Student: The target is a bacterial nickel superoxide dismutase: MLHKLIDWYDKTVGVEPVSAHCDIPCKIYDPSAAQIAALSVLRFMDLIADVEKKGNLSVADQAELVRLTLQKEEHAEIAKHEIRVIWGDYIKQPHIDKYPDVHSLAHSIMMAGSACKQGLDRANGEKLLKLINEFAELFWATKDVSTFTATSPYPPNETVVYPKLN

The starting binder is a nanobody, numbered sequentially along its chain: QVQLVESGGGLVQPGRSLRLSCAASGYDIDISRSAWYRQAPGKQRELVASITVDGITYYADSVKGRFTISRDNGKNTVYLQMNSLKPEDTAVYYCNVGYPNYWGQGTQVTVSS

Predicted starting complex, target first:
């Protein structure tokens, strides 16, 4: 039932990810955009679960589920996109010489992001965030910046890798 | 205090196996990447294998199919199973946890007739 409403909305509106980067090199790279997008995926999964718990869903509830699902899919694609930008434009041969496993990590993030688009299993969102956090740690390592972990100070209150910028 | 202690190195004949262990203390290995690097005499340190927090593995081409990285989060320990050892695997093997954060002191592996 829900997927029929989502299919209608997608065909009618045309949902495309918004590119975060321009045709001109901005040379600003930060994994936080990907981390926030992954946190948003988990948040939308939790909100969808809350609506599902109501049972006997009104038309307004069904419209909310469609909107939440589209937002989840959009943010999963944003997370993939932000990682692709850093991986494709910032990561160069000297970085790859140190961390040749960066390619398998980035590909695993693409797979995890696709799983988050295709389903509602929270475990997929948790995996996406964990892998993006490792990518963030790698990114900061290429800048000679140490990192630490902490619980994000907003829902879904997940563990996030932060730079020690002093 | 973070401490990584490698063990399990030694002298072995070609074709034999060794299992390296890296016991971590003061650092929880389930929050970041774990890796094994090696350094042969006169060469730069190179990545041999790594494992993500979610269990996704990477292997250098020279060891793929012969080496297996694993970890036991309950024992806070990282392993490297090295099968079908060759003389070119001779090196000091280093445990590494996190991207460039913590390193062990190394354990010697020598493969010779």
């Amino acid at each position: 039932m829900l997927h029929k409403l989502i299919d209608w909305y997608d065909k009618t509106v045309g949902v495309e990810p918004v590119s975060a980067h321009c045709d001109i090199p901005c040379k600003i790279y930060d994994p936080s955009a990907a981390q926030i997008a992954a946190l948003s995926v988990l948040r939308f999964m939790d909100l969808i679960a809350d609506v599902e718990k109501k049972g006997n869903l009104s038309v307004a509830d069904q419209a909310e589920l469609v909107r939440l699902t589209l937002q989840k899919e959009e943010h999963a694609e944003i997370a993939k996109h932000e990682i692709r930008v850093i991986w494709g434009d910032y990561i160069k041969q000297p970085h790859i010489d140190k961390y040749p496993d960066v390619h398998s990590l980035a590909h695993s993030i693409m797979m995890a992001g696709s799983a988050c688009k295709q389903g509602l299993d929270r475990a997929n969102g948790e995996k996406l965030l964990k892998l993006i956090n490792e990518f963030a740690e790698l990114f900061w390592a290429t800048k000679d910046v140490s990192t630490f972990t902490a619980t994000s100070p907003y829902p879904p209150n997940e563990t996030v890798v932060y730079p020690k910028l002093n | 205090q973070v401490q990584l202690v490698e063990s399990g190195g030694g002298l072995v004949q070609p074709g034999r196996s060794l299992r390296l262990s890296c016991a971590a203390s003061g650092y929880d290995i389930d929050i970041s990447r774990s890796a094994w690097y090696r350094q042969a005499p006169g060469k730069q340190r190179e990545l041999v294998a790594s494992i993500t927090v979610d269990g996704i593995t990477y292997y250098a081409d020279s060891v793929k199919g012969r080496f297996t990285i694993s970890r036991d989060n309950g024992k806070n320990t990282v392993y490297l199973q090295m099968n079908s050892l060759k003389p070119e695997d001779t090196a000091v093997y280093y445990c590494n946890v996190g991207y460039p954060n913590y390193w062990g002191q190394g354990t010697q592996v020598t493969v010779s007739s």

Where do they meet?

Tutor: On a mostly helical face of the target, with acidic Asp101, Glu134 and Glu137, basic Lys127 and Lys130, and nonpolar Pro100, Leu138 and Ala141. All structures and outcomes here are computed, with no experiment behind them.

Student: Round 1 is R33I, in CDR1. The binder's Arg33 forms a salt bridge with target Asp101, lies against Glu134 and hydrogen-bonds to it through the backbone. What happens?

Tutor: The mutant is predicted to bind far worse. Ile33 keeps the backbone bond but only rests against Asp101, and binder Ser50 loses its hydrogen bond to that residue. A branched hydrocarbon probably suits this acidic spot poorly.

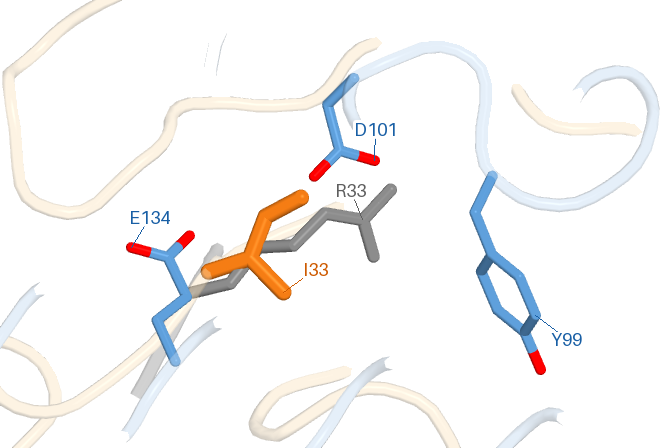
R33I near target Tyr99, Asp101 and Glu134, with the old side chain gray, the new one orange and target residues blue. Only one of the repeated predictions is pictured each time, with dashes for its possible hydrogen bonds; the discussion ignores those that don't recur across predictions.

Student: Round 2 is D28A, also in CDR1. Asp28 has no lasting contact with the target.

Tutor: Predicted binding is about the same. Ala28 makes no steady contact either, which likely explains it, although binder Arg33's backbone bond to Glu134 drops out. The start remains the running best.

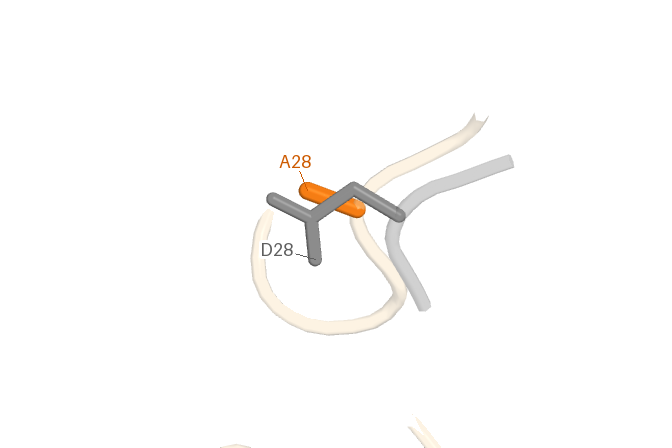
D28A, with no target residue near enough to draw.

Student: In round 3, R33T replaces the arginine that reaches target Asp101 and Glu134.

Tutor: This one is predicted to bind far worse, and no reliable pose emerges. Threonine branches close to the backbone, as isoleucine does, so that shape may be the trouble.

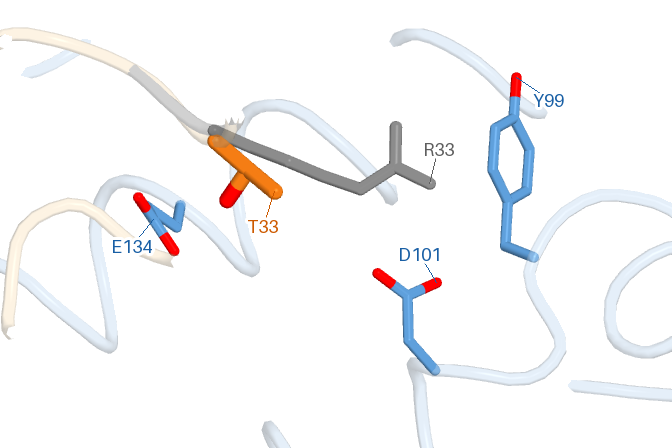
R33T laid onto the earlier pose, near target Tyr99, Asp101 and Glu134.

Student: Round 4 is V53E, in CDR2. Val53 sits against target Lys130, and its backbone bonds to Glu134.

Tutor: Much worse binding is predicted, with no trustworthy placement of the nanobody. Glutamate could in principle pair with Lys130, but repulsion from Glu134 may outweigh that.

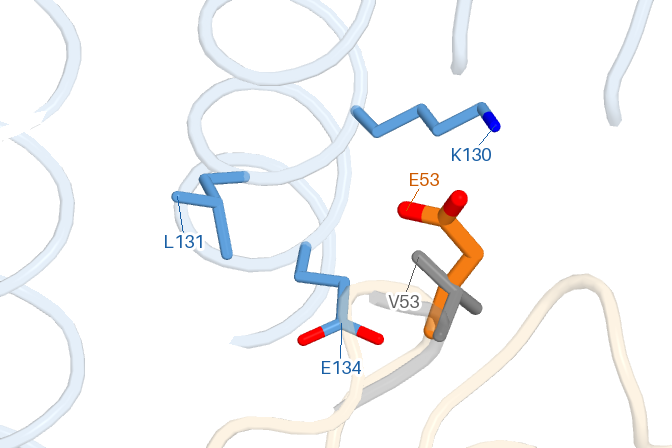
V53E laid onto the earlier pose, near target Lys130, Leu131 and Glu134.

Student: What about Y58M in round 5? This CDR2 tyrosine covers target Pro100 and Asp101.

Tutor: It is predicted to bind worse. The pose shifts, Met58 finds no steady partner, and binder Leu47 and Ser50 lose their hold on the same patch. The ring seems to help seat this version of the nanobody.

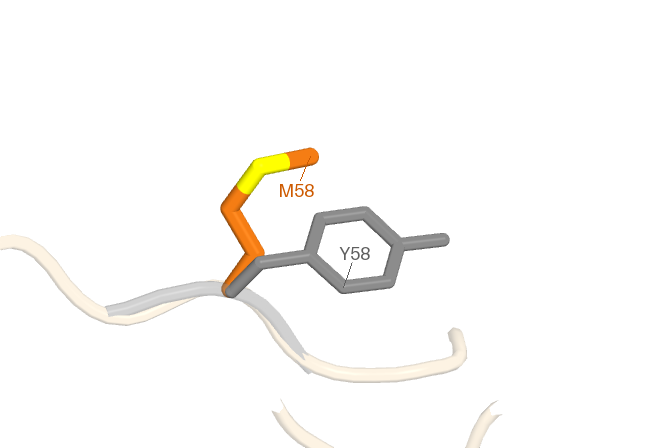
Y58M, with the old binder laid onto the new pose and no target residue near enough to draw.

Student: Round 6 is S50E. Ser50, in CDR2, hydrogen-bonds to target Asp101.

Tutor: The prediction is far worse binding, without a dependable pose. A longer, negative side chain facing an aspartate would plausibly both crowd and repel it.

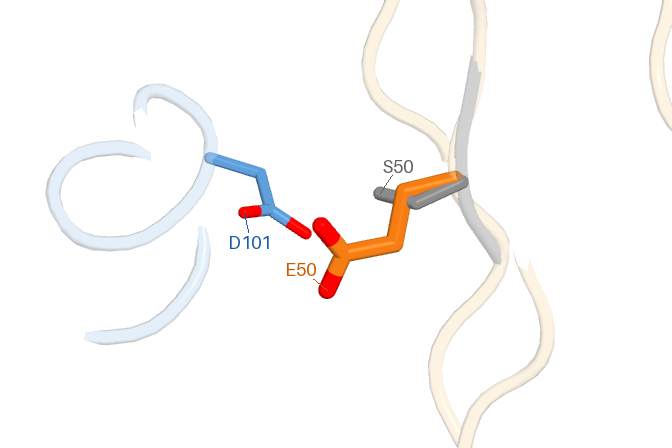
S50E laid onto the earlier pose, near target Asp101.

Student: Round 7 is T52N, still in CDR2, where Thr52 leans on target Glu134.

Tutor: The mutant is predicted to bind better and becomes the running best. Asn52 only grazes target Leu105, Ser108, Leu131 and Glu134, but the binder's Tyr99 gains a hydrogen bond to Glu134. The benefit may therefore be indirect.

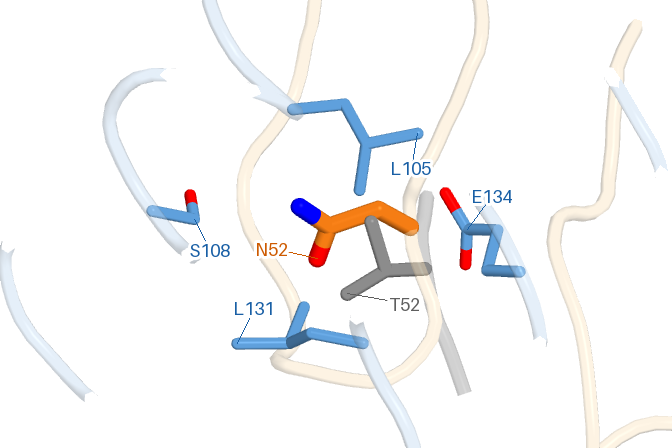
T52N among target Leu105, Ser108, Leu131 and Glu134.

Student: Round 8 adds P100N, in CDR3. The binder's Pro100 rests on target Ala141.

Tutor: Better binding is predicted, so it is carried forward with T52N. Asn100 still rests on Ala141, while binder Tyr37 loses its bond to the backbone of target Lys98 and binder Leu47 leaves Asp101. These contacts don't explain the gain, though removing proline might let the loop settle differently.

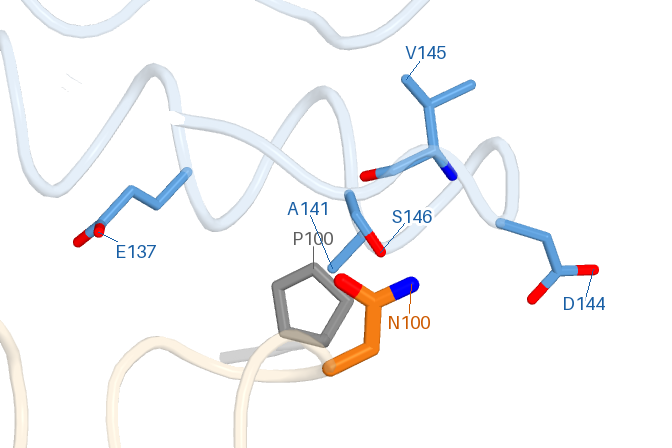
P100N near target Glu137, Ala141, Asp144, Val145 and Ser146.

Student: Round 9 is R33A. Arg33 still pairs with target Asp101 and lies against Glu134.

Tutor: Predicted binding hardly changes, and the running best keeps arginine. Ala33 touches Glu134, while binder Tyr99 picks up a hydrogen bond to Asp101 and binder Asp54 one to Ser108. So the salt bridge looks dispensable here, and the earlier losses may owe more to side-chain shape than to charge.

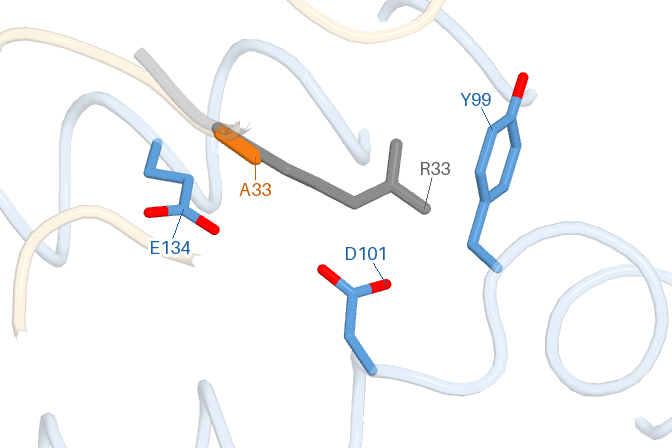
R33A near target Tyr99, Asp101 and Glu134.

Student: Round 10 tries Y58M on the present running best, where Tyr58 still covers target Pro100 and Asp101.

Tutor: This time it is predicted to bind about as well, and is not adopted. Met58 keeps both contacts, and binder Asn100 bonds to the backbone of Val145. Perhaps T52N and P100N together steady the pose enough for a flexible side chain to serve.

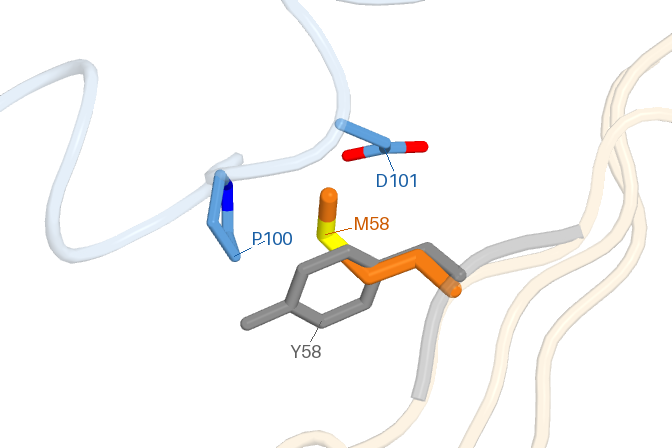
Y58M beside target Pro100 and Asp101.

Student: Round 11 revisits R33T on that same design, removing the arginine's salt bridge to target Asp101 and its contact with Glu134.

Tutor: Again it is predicted to bind far worse. Thr33 hydrogen-bonds to both acids, but binder Ser50 and Tyr58 let go of Asp101, and binder Asp54 no longer lies against Lys127. Alanine shared those Asp101 losses without penalty, so branching near the backbone remains the likelier explanation.

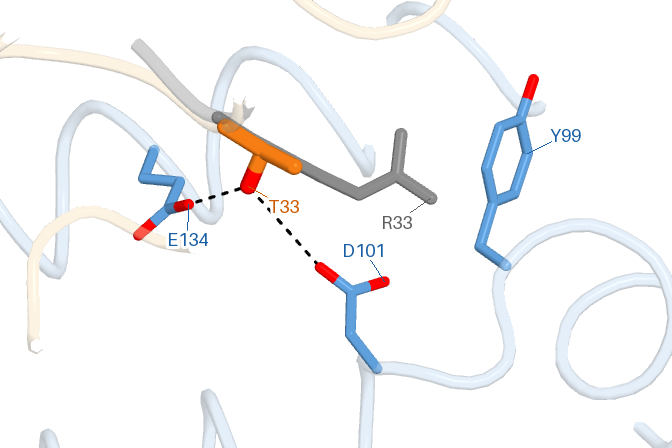
R33T beside target Tyr99, Asp101 and Glu134.

Student: Round 12 is Y99Q, in CDR3. The binder's Tyr99 touches the target's own Tyr99, Glu134, Glu137 and Leu138, and hydrogen-bonds to Glu134.

Tutor: There is no real change in predicted binding, so tyrosine stays. Gln99 retains only Glu137 and Leu138, and binder Val53 stops pressing on Glu134. A new bond from binder Asn52 to Ser108 may compensate.

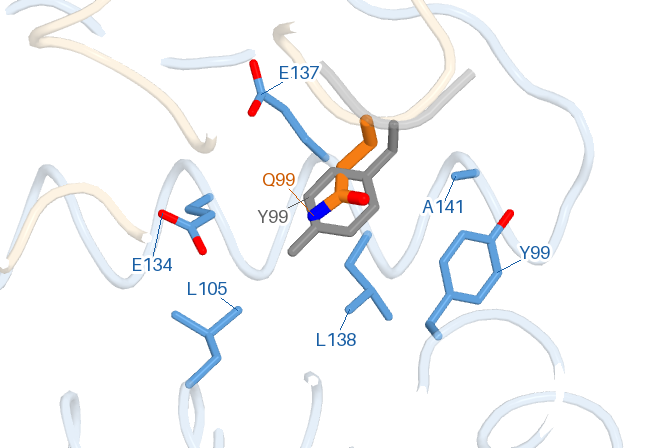
Y99Q among target Tyr99, Leu105, Glu134, Glu137, Leu138 and Ala141.

Student: Round 13 is G98K, next door. The binder's Gly98 just brushes target Glu137.

Tutor: This is predicted to bind better, and joins T52N and P100N in the running best. The new lysine forms a salt bridge with Glu137 and reaches Thr147 on a target strand. Binder Ser32 gives up its bond to Glu137, but binder Tyr37 and Leu47 regain their contacts and Asn52 settles against Glu134. A long, positive side chain probably fills vacant space while answering the acid.

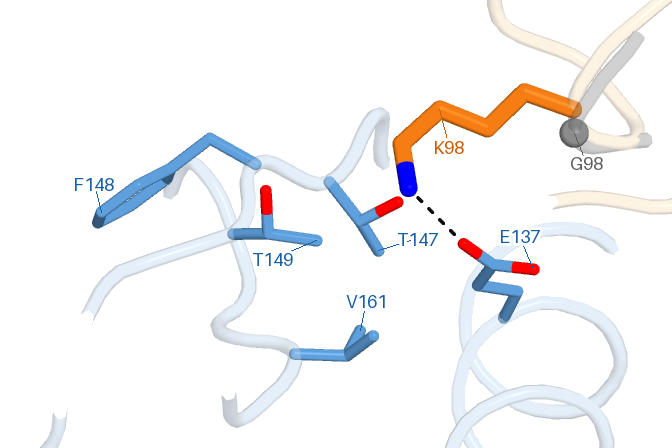
G98K near target Glu137, Thr147, Phe148, Thr149 and Val161.

Student: Round 14 is Y99L. The binder's tyrosine still spans target Tyr99, Glu134, Glu137 and Leu138, with its bond to Glu134.

Tutor: Predicted binding is much worse. Leu99 touches target Tyr99, Glu137, Leu138 and Ala141 but not Glu134. Binder Asn52 and Val53 stop pressing on that glutamate too, and binder Lys98 leaves Thr147. Leucine may lack the reach and polar tip that this arrangement favors.

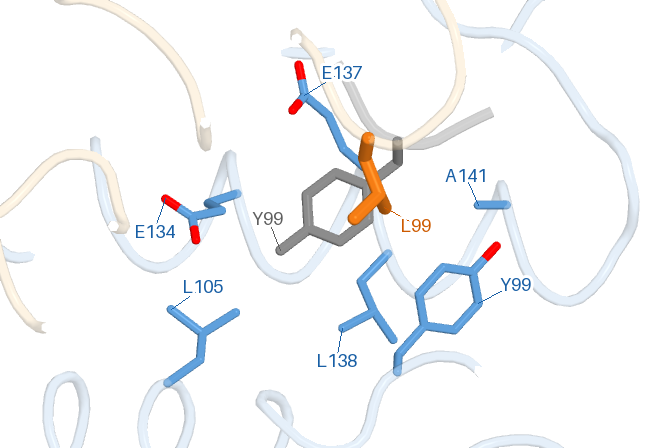
Y99L among target Tyr99, Leu105, Glu134, Glu137, Leu138 and Ala141.

Student: Round 15 is Y99R, replacing the same ring and its bond to target Glu134.

Tutor: It too is predicted to bind far worse. Arg99 makes salt bridges with Asp101 and Glu134 and touches Glu137 and Leu138, yet binder Asn52 and Val53 again ease off Glu134, and Tyr37 loses its backbone partner. Charge apparently cannot replace tyrosine's fit. Glutamine was tolerated, but before G98K, so the difference could lie in the residue or its surroundings.

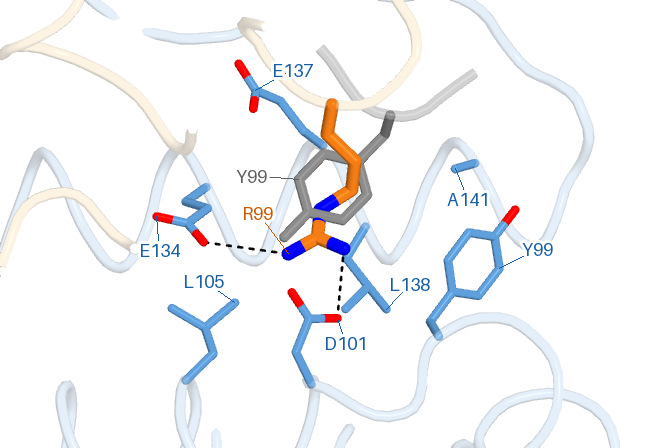
Y99R among target Tyr99, Asp101, Leu105, Glu134, Glu137, Leu138 and Ala141.

Student: Round 16 is I56Y, in CDR2. Ile56 only skims target Ser104 and Ser108.

Tutor: It is predicted to bind about equally well and is not kept. Tyr56 lies against Ser104, while binder Asn52 slips off Glu134, possibly an even trade.

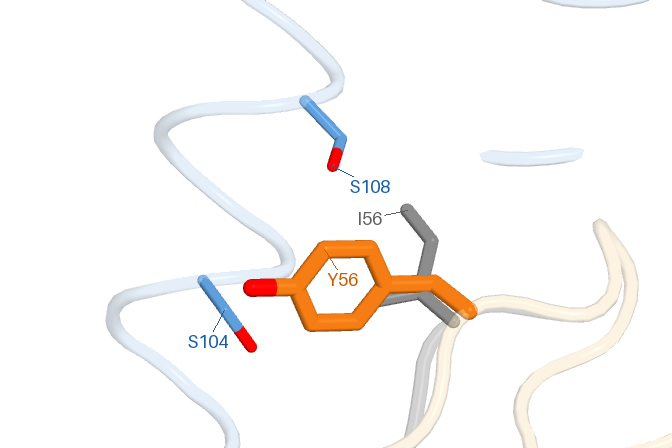
I56Y beside target Ser104 and Ser108.

Student: Which design is best overall?

Tutor: The one with T52N, G98K and P100N, which has a confidently modelled interface and is predicted to bind far better than the start: QVQLVESGGGLVQPGRSLRLSCAASGYDIDISRSAWYRQAPGKQRELVASINVDGITYYADSVKGRFTISRDNGKNTVYLQMNSLKPEDTAVYYCNVKYNNYWGQGTQVTVSS

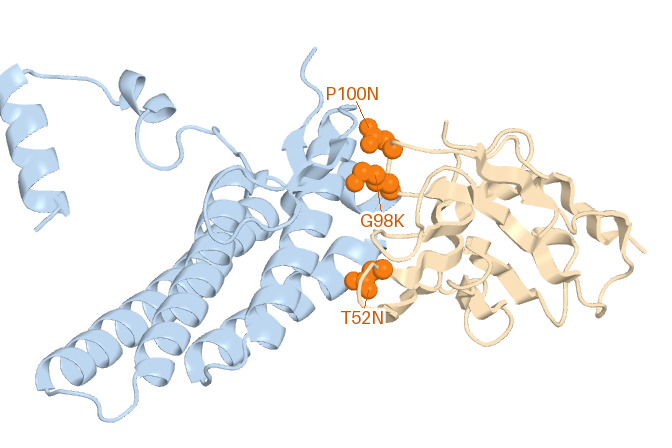
The final complex, with the target pale blue, the binder pale orange and side chains that differ from the start as orange spheres.

Student: So what does this target want from a binder?

Tutor: The predictions favor a close fit along its acidic face. In CDR3, that means lysine at 98 for target Glu137, tyrosine at 99 for Glu134 and Leu138, and asparagine at 100 over Ala141. Binder Asn100 and Asn101 also bond to the target backbone at Val145 and Thr147.

In CDR2, they favor a small hydrogen-bonding serine at 50 for target Asp101, with asparagine at 52 and valine at 53 against Glu134. Binder Asp54 pairs with Lys127 and Lys130, though it was never varied. Tyrosine at 58 is the safer cover for target Pro100. Arginine at 33 pairs with Asp101, but alanine can serve, and positions 28 and 56 look tolerant.

They disfavor branched isoleucine or threonine at 33, glutamate at 50 or 53 beside the target's acids, and leucine or arginine at 99, at least with lysine next to it.